Designing a minibinder against an Activator of Hsp90 ATPase homologue domain

A site that mixes aromatic and aliphatic side chains with glycines, lysines and arginines poses a double problem: a binder must cover the nonpolar surface without leaving backbone groups and charges short of partners. Here that site belonged to an Activator of Hsp90 ATPase homologue 1/2-like C-terminal domain-containing protein, and the binder was a 94-residue minibinder.

Target sequence: MSRTIQHTFFIPQPPEVVWEYLTDSELLSQWLMKNSFKPKLGYEFQFHTKPMPKVGFDGIVYCKVIELNKPHKLSYTWVGGMPGKKPNLDSVVTWTLKAIEGGTELYLEHAGFRGVKNLIGYLAMNSGWKKIGKRIQELIENQSHGNSAT

Starting binder: QNIREFFQFALEHQDFDPEYFFEFFKEIIRTENEDYADLIEEEVDHLDDDQFNKFISLATHFSVENAELFDDDSFFFLFFFFDDDFFFFFDDDQ

Computed backbone of the complex, before any changes:
């Protein structure tokens, strides 16, 4: 009935470093999307990406911080939709950071893909999160070697 | 009905008519067939990169051509994470 995306990424930096890439709006924008994130429980924020007016997508993801336990766990709601239309997906994104030898295990969970109608979206998002995980790995590695990536 | 064989045949054959693939998805969505949805998920998990890219291309095209079968929000998840290189099919009347 409901599908959950799950991915694990290894990042050769301590959780305190990785946490900044999840919770600093500027860093977060470099690997995920432009955003108005602030690390405050209950804070409502948005991700912004390219609009696709032809298919009715305004380019906005509506979010609310529902769990914040620095540097271990961050969770926020993830609601896509046009203004004035009922969202079909009340989903939750959860990032979990575990210190391990040599770095951090970064766990992604995206839960709430309900029903058969969300199957294709689930499969596409699952692949997209996998690519995004590679992007944050590369970003942190590049900046750890003393370069400020643009 | 061997869904695994149908799915693999559709992805591996160059002359496979994608309309049969689309009709399969329409039926699954219309009937809310969770067993077939679970089988598709399992099969997609085993695809190599080339097969997966073909699947996403077919599924994306299906979603645009059959947008009325989706609630508005379901359709948009195809597009959230892909910058220029994954929106190339759907960038303003490409």
């Amino acid at each position: 009935m409901s599908r959950t995306i799950q991915h694990t990424f290894f990042i050769p930096q301590p959780p305190e470093v990785v946490w900044e890439y999840l919770t600093d709006s500027e860093l977060l924008s470099q690997w995920l999307m432009k955003n108005s994130f602030k690390p405050k429980l209950g804070y409502e924020f948005q991700f912004h990406t390219k609009p696709m007016p032809k298919v009715g997508f305004d380019g906005i993801v509506y979010c609310k911080v529902i769990e914040l336990n620095k540097p271990h766990k961050l969770s926020y709601t993830w609601v896509g939709g046009m203004p004035g239309k009922k969202p079909n997906l009340d989903s939750v994104v959860t990032w979990t950071l575990k210190a391990i030898e040599g770095g951090t295990e970064l766990y992604l969970e995206h839960a709430g893909f309900r029903g058969v109608k969300n199957l294709i979206g689930y499969l596409a998002m699952n692949s997209g999160w996998k690519k995004i995980g590679k992007r944050i790995q590369e970003l942190i590695e590049n900046q750890s070697h003393g370069n400020s990536a643009t | 009905q061997n869904i695994r064989e149908f799915f693999q045949f559709a992805l591996e054959h160059q002359d496979f008519d994608p309309e049969y693939f689309f009709e399969f998805f329409k039926e699954i969505i219309r009937t809310e067939n969770e067993d077939y949805a679970d089988l598709i998920e399992e099969e997609v998990d085993h695809l190599d990169d080339d097969q997966f890219n073909k699947f996403i291309s077919l599924a994306t095209h299906f979603s645009v051509e059959n947008a009325e079968l989706f609630d508005d929000d379901s359709f948009f998840f195809l597009f959230f994470f892909f910058d220029d290189d994954f929106f190339f099919f759907f960038d303003d009347d490409q």

All structures and binding outcomes were computed, and none was checked by experiment. Each variant was made from, and compared with, the parent sequence, meaning the best design up to that point. Edited positions always belong to the binder.

1. The first variant combined D72S, F75M and F76A in helix 5. D72 had no steady contact, F75 lay against target V55, and F76 against target G56 and G81. Predicted affinity increased, and this became the parent sequence. M75 kept target V55, A76 met target F57 and G80, and S72 grazed target M82. A small side chain may fit better beside this glycine-rich stretch, although no edit was tested alone.

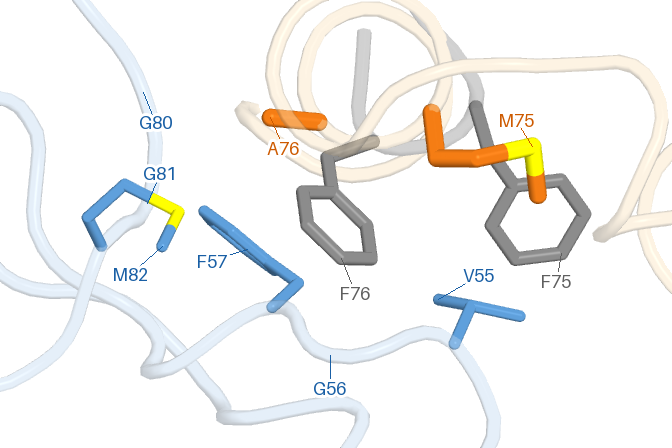
F76A and F75M near target V55, G56, F57, G80 and G81, with old side chains gray, new ones orange and target residues blue. Only one of the repeated predictions is pictured each time, with dashes for its possible hydrogen bonds; a bond that most other predictions lack is treated as absent in the text.

2. Next came A76G and F77Y. A76 had touched target F57 and G80, while F77 sat among target F113, N118, G121 and M125. The variant was predicted to bind more weakly and was dropped. G76 only brushed target F57, and Y77 exchanged target F113 and N118 for L89. Glycine may have cost packing and helix stability, or the added hydroxyl may have suited a largely nonpolar pocket poorly.

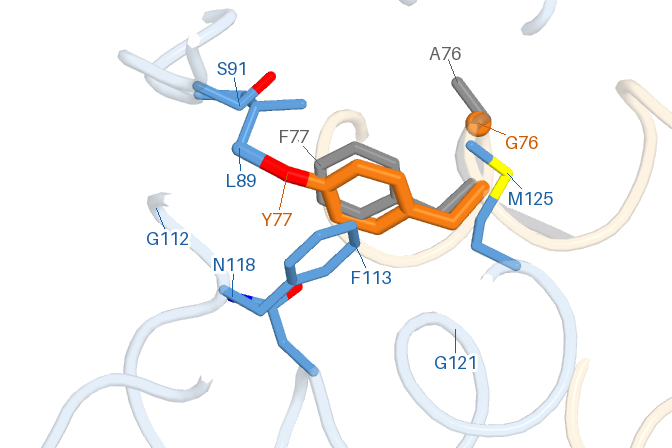
F77Y and A76G with target L89, F113, N118, G121 and M125.

3. I56Y and M75S replaced an isoleucine resting on target L123 and A124 and the methionine on target V55. Predicted affinity decreased sharply, so the parent sequence stood. The binder shifted, with Y56 keeping only target A124 and S75 holding no steady contact. Serine was probably too short and polar to cover the valine, though the bulky tyrosine may also have contributed.

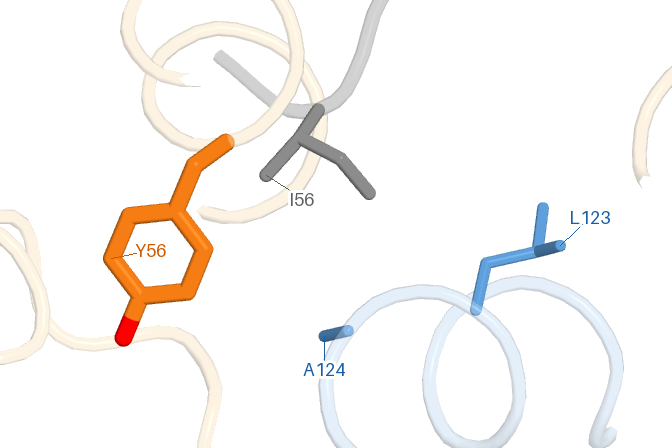
I56Y beside target L123 and A124.

4. E34D was paired with F70K. E34 had contacted target M1 and V116 and formed a salt bridge with target R3, and F70 had leaned on target K117. This variant was expected to be a much weaker binder and was discarded. In a shifted pose, D34 lacked the bridge and scarcely reached its other partners, while K70 had no steady contact. Shorter reach and repulsion between lysines were both plausible causes.

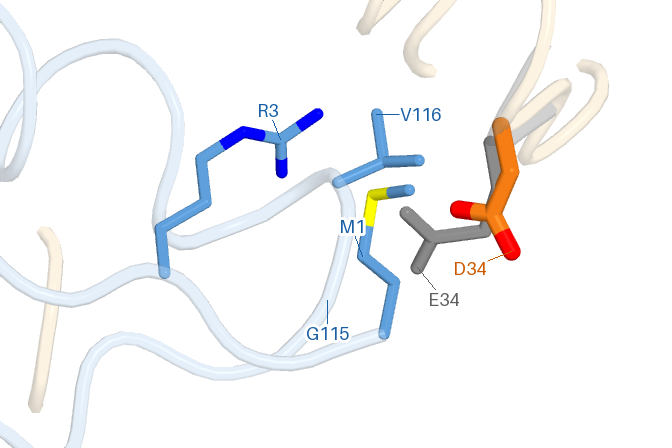
E34D with target M1, R3, G115 and V116.

5. E34L, F77W and F86Y altered the same glutamate, the ring in the pocket at target F113 and M125, and a ring touching target I132. Predicted affinity decreased, and none was kept. L34 retained only target M1, W77 gained target S91 but lost N118 and G121, and Y86 disengaged. The indole may have been too large for the pocket, but the other losses could also explain the result.

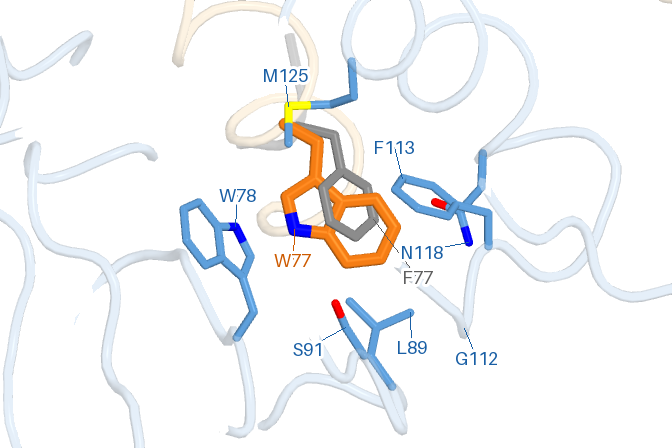
F77W among target W78, S91, F113, N118 and M125.

6. E41D, A76I and L78V were made together. E41 had formed a salt bridge with target R3 and a hydrogen bond with target Y122, A76 had touched target F57 and G80, and L78 had met target I120. The variant was expected to be a weaker binder and was set aside. The pose moved: D41 lost both polar bonds, I76 merely skimmed target G80 and M82, and V78 contacted target G121. Aspartate was perhaps too short, and isoleucine too bulky for the space that alanine had occupied.

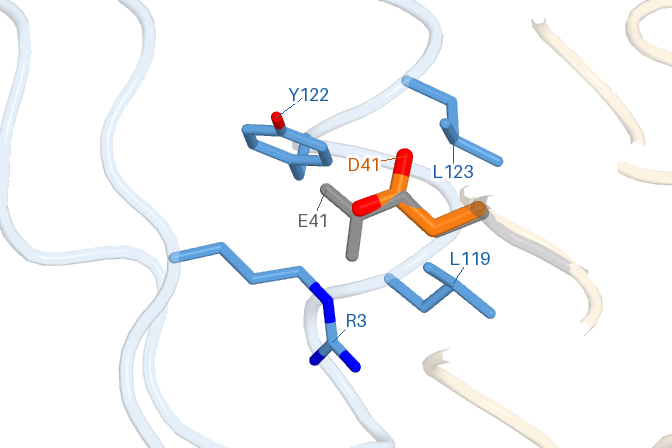
E41D with target R3, L119, Y122 and L123.

7. E32I and S72A changed residues that lightly touched target V116 and M82, respectively. The design was predicted to bind more weakly, leaving the parent sequence in place. I32 settled against target V116, A72 had no steady partner, and binder F70 left target K117. These mixed changes did not clearly explain the outcome.

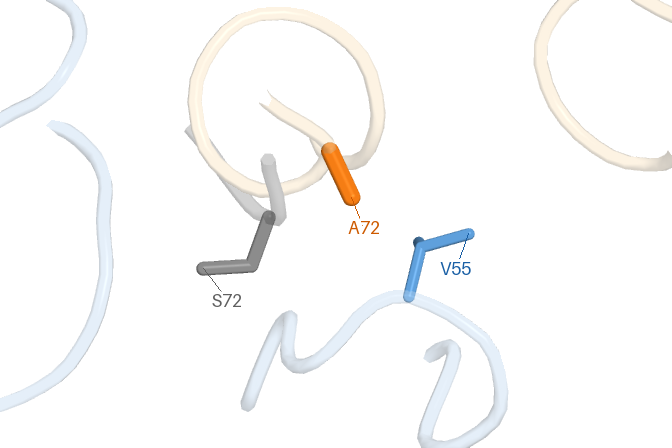
S72A with target V55, the old binder overlaid on the new pose.

8. F55L, M75G and F88A replaced residues touching target L123, target V55 and nothing steadily, in that order. A large decrease in predicted affinity ruled the variant out. The binder shifted, L55 lost its contact, and binder A76 left target F57 and G80. The G75 backbone formed hydrogen bonds with target N88 and N118, but these apparently could not make up for the lost nonpolar packing.

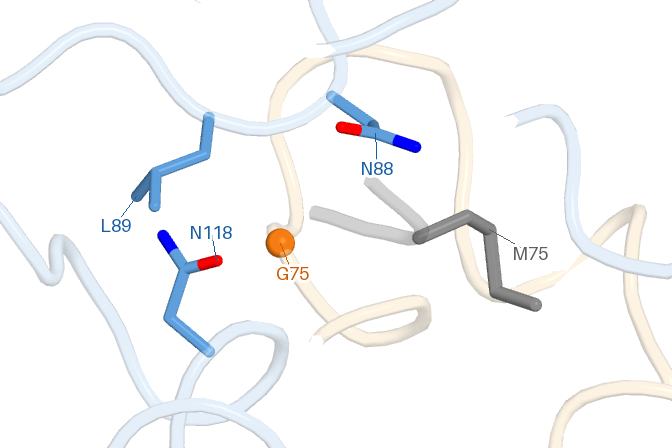
M75G with target N88, L89 and N118, the old binder overlaid on the new pose.

9. D73Q and L78I both lay in helix 5, where D73 had only grazed target V79 and G80, and L78 had rested on target I120. The variant was predicted to bind more tightly and became the parent sequence. Q73 lay against target V79 and hydrogen-bonded to the backbone of target W78 and G80. Binder S72 also bonded to target G80, and I78 kept target I120. Unlike aspartate, glutamine can donate side-chain hydrogen bonds to backbone carbonyls, which offered a likely explanation, although the two edits were not separated.

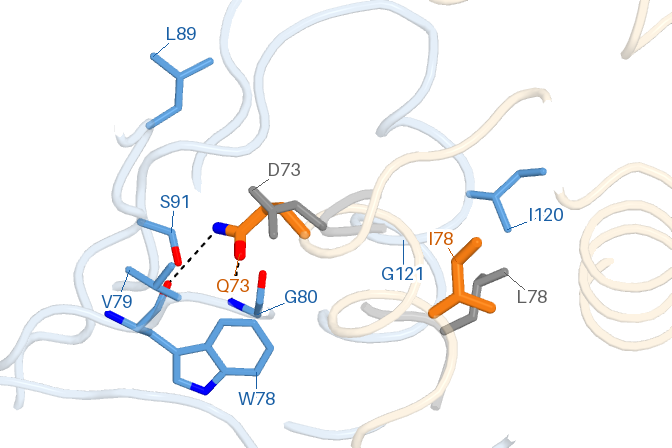
D73Q and L78I with target W78, V79, G80 and I120.

10. F52V, E65Q and F87V followed. F52 had contacted target S127, E65 had no steady partner, and F87 had covered target A124, S127 and G128. Predicted affinity was essentially unchanged, and the parent sequence was retained. V52 hardly reached target S127, and neither Q65 nor V87 engaged. New polar links, from binder D49 to target K130 and binder N53 to target K131, may have offset the lost packing.

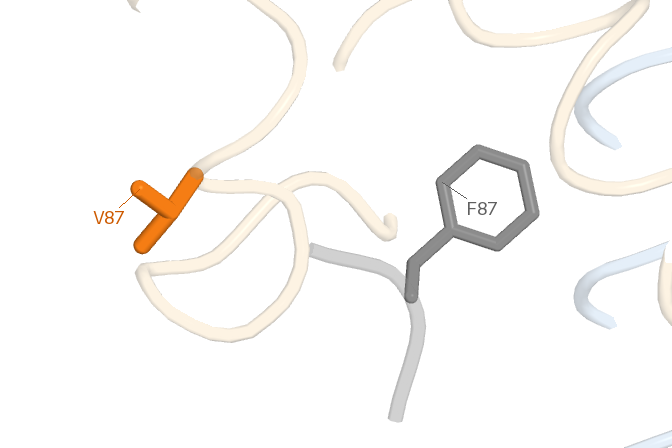
F87V, the old binder overlaid on the new pose, with no target residue near enough to draw.

11. S74Q and F90M replaced a serine hydrogen-bonded to target N118 and a phenylalanine without steady contact. The variant was expected to bind about as well and was not adopted. Q74 lay along target K117, which traded its salt bridge with binder D71 for a hydrogen bond to the backbone of binder L69. M90 stayed unengaged. The exchanges seemed to balance.

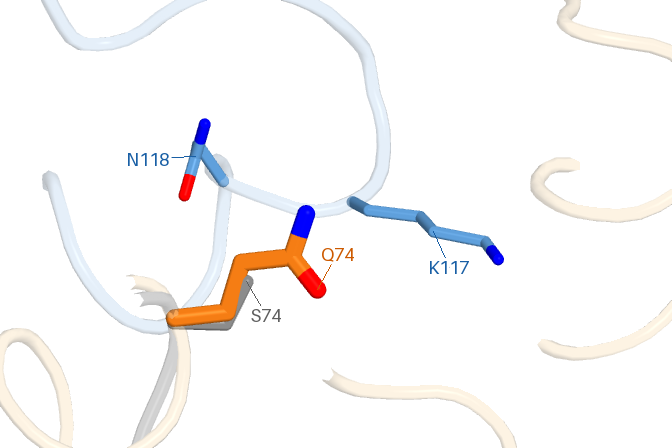
S74Q beside target K117 and N118.

12. S74Q was tried again, now with I56M. The old residues had touched target N118 and target L123 and A124, respectively. Predicted affinity stayed level, so neither edit advanced. The same rearrangement appeared around target K117, and M56 kept only target A124, suggesting that a flexible nonpolar chain sufficed there.

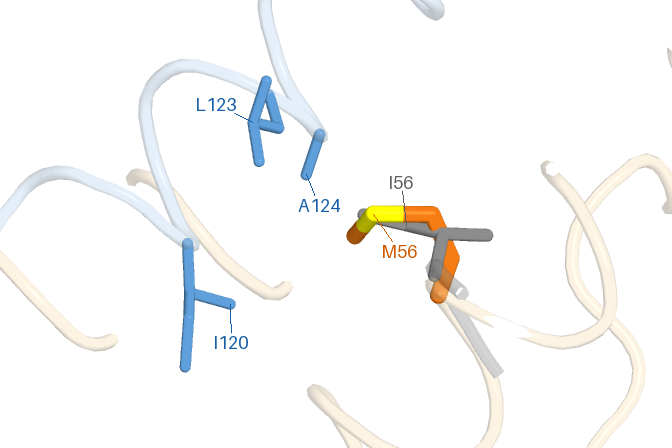
I56M with target I120, L123 and A124.

13. I40M, V64P and D71P were combined. I40 had touched target L119, V64 had touched target K54 and V55, and D71 had paired with the charge of target K117. The variant was predicted to bind far more weakly and was rejected. The pose shifted, M40 and P64 lost contact, and P71 met target K117 without a salt bridge. Proline lacks a backbone amide hydrogen and may have disturbed helix 4 at position 64, though any of the edits could have contributed.

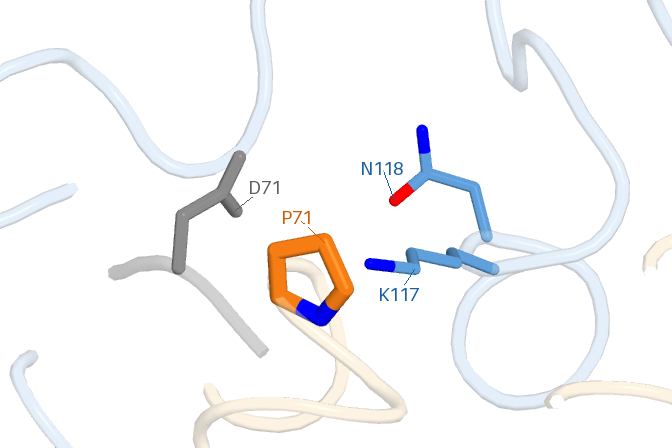
D71P with target K117 and N118, the old binder overlaid on the new pose.

14. I29K, M75G and A76G changed residues lying against target K117, target V55, and target F57 and W78, respectively. Predicted affinity decreased greatly, and the parent sequence remained. The binder took a different pose in which none of the three held a steady contact. Adjacent glycines probably removed packing and loosened helix 5, while K29 may have been repelled by the target lysine.

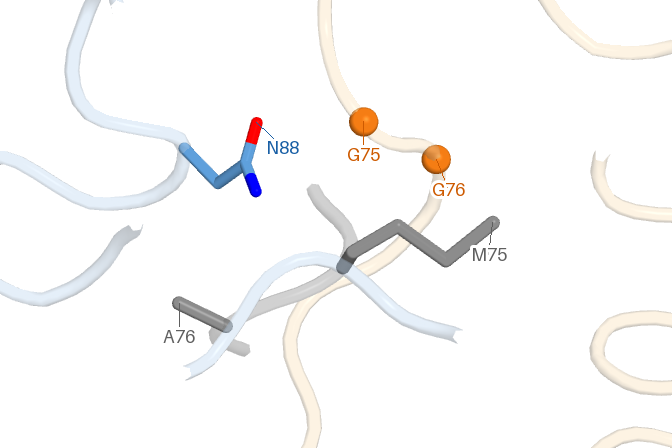
A76G and M75G with target N88, the old binder overlaid on the new pose.

15. D38S accompanied I56M. D38 had touched target M1 and formed a salt bridge with target R3, while I56 had rested on target L123 and A124. No appreciable change in affinity was predicted, and the edits were not kept. S38 only brushed the former partners, and M56 again held target A124. This bridge appeared dispensable, perhaps because binder E41 also paired with target R3.

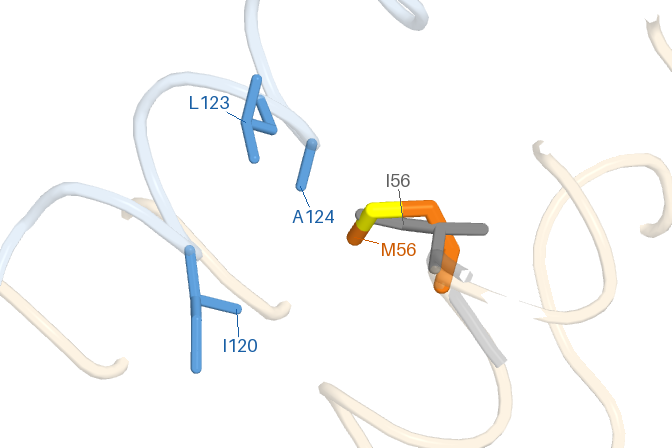
I56M near target I120, L123 and A124.

16. D83N and D84V replaced loop aspartates that had formed salt bridges with target K50 and R135, respectively. The variant was expected to be a comparable binder, so the parent sequence stayed. Both bridges disappeared, although N83 still touched target K50 and V84 grazed target M33. Such loop charge pairs may add little once the cost of shedding water is paid.

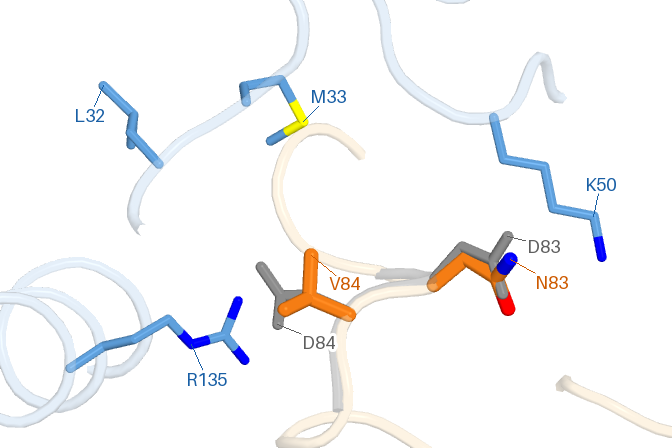
D83N and D84V with target L32, M33, K50 and R135.

The best design was variant 9, carrying D72S, D73Q, F75M, F76A and L78I. It was predicted to bind much more tightly than the starting binder, with a confidently modelled interface.

Final binder: QNIREFFQFALEHQDFDPEYFFEFFKEIIRTENEDYADLIEEEVDHLDDDQFNKFISLATHFSVENAELFDSQSMAFIFFFFDDDFFFFFDDDQ

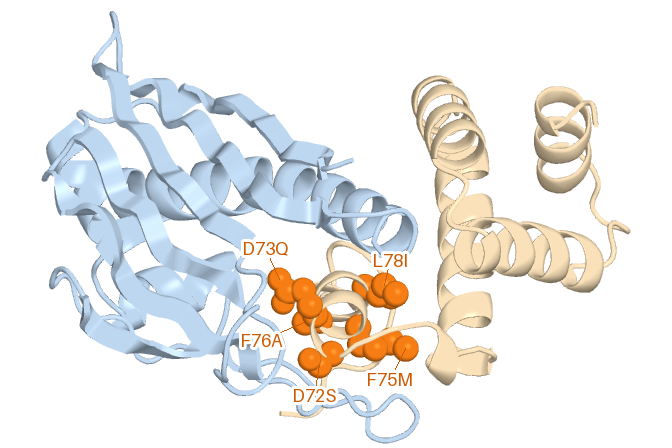
The final complex, with the target pale blue, the binder pale orange and side chains that differ from the start as orange spheres.

The predictions favored a closely fitted helix 5: serine and glutamine at binder positions 72 and 73 to bond with the target backbone around G80, methionine at 75 against target V55, alanine at 76 beside target F57, phenylalanine at 77 near target F113 and M125, and isoleucine at 78 on target I120. Binder F79, F80 and F81 covered further nonpolar surface but were never varied. Helices 3 and 4 added nonpolar contacts with target L119, I120 and L123, and binder E41 reached target R3 and Y122.

Binder positions 38, 52, 74, 83, 84 and 87 tolerated the edits tried despite contacting the target. Because edits came in groups, the cautions remain inferences, but the predictions disfavored glycine or serine at 75, glycine or bulky residues at 76, larger rings at 77, shortened acids at 34 and 41, proline within helix 4, and new lysines near target K117.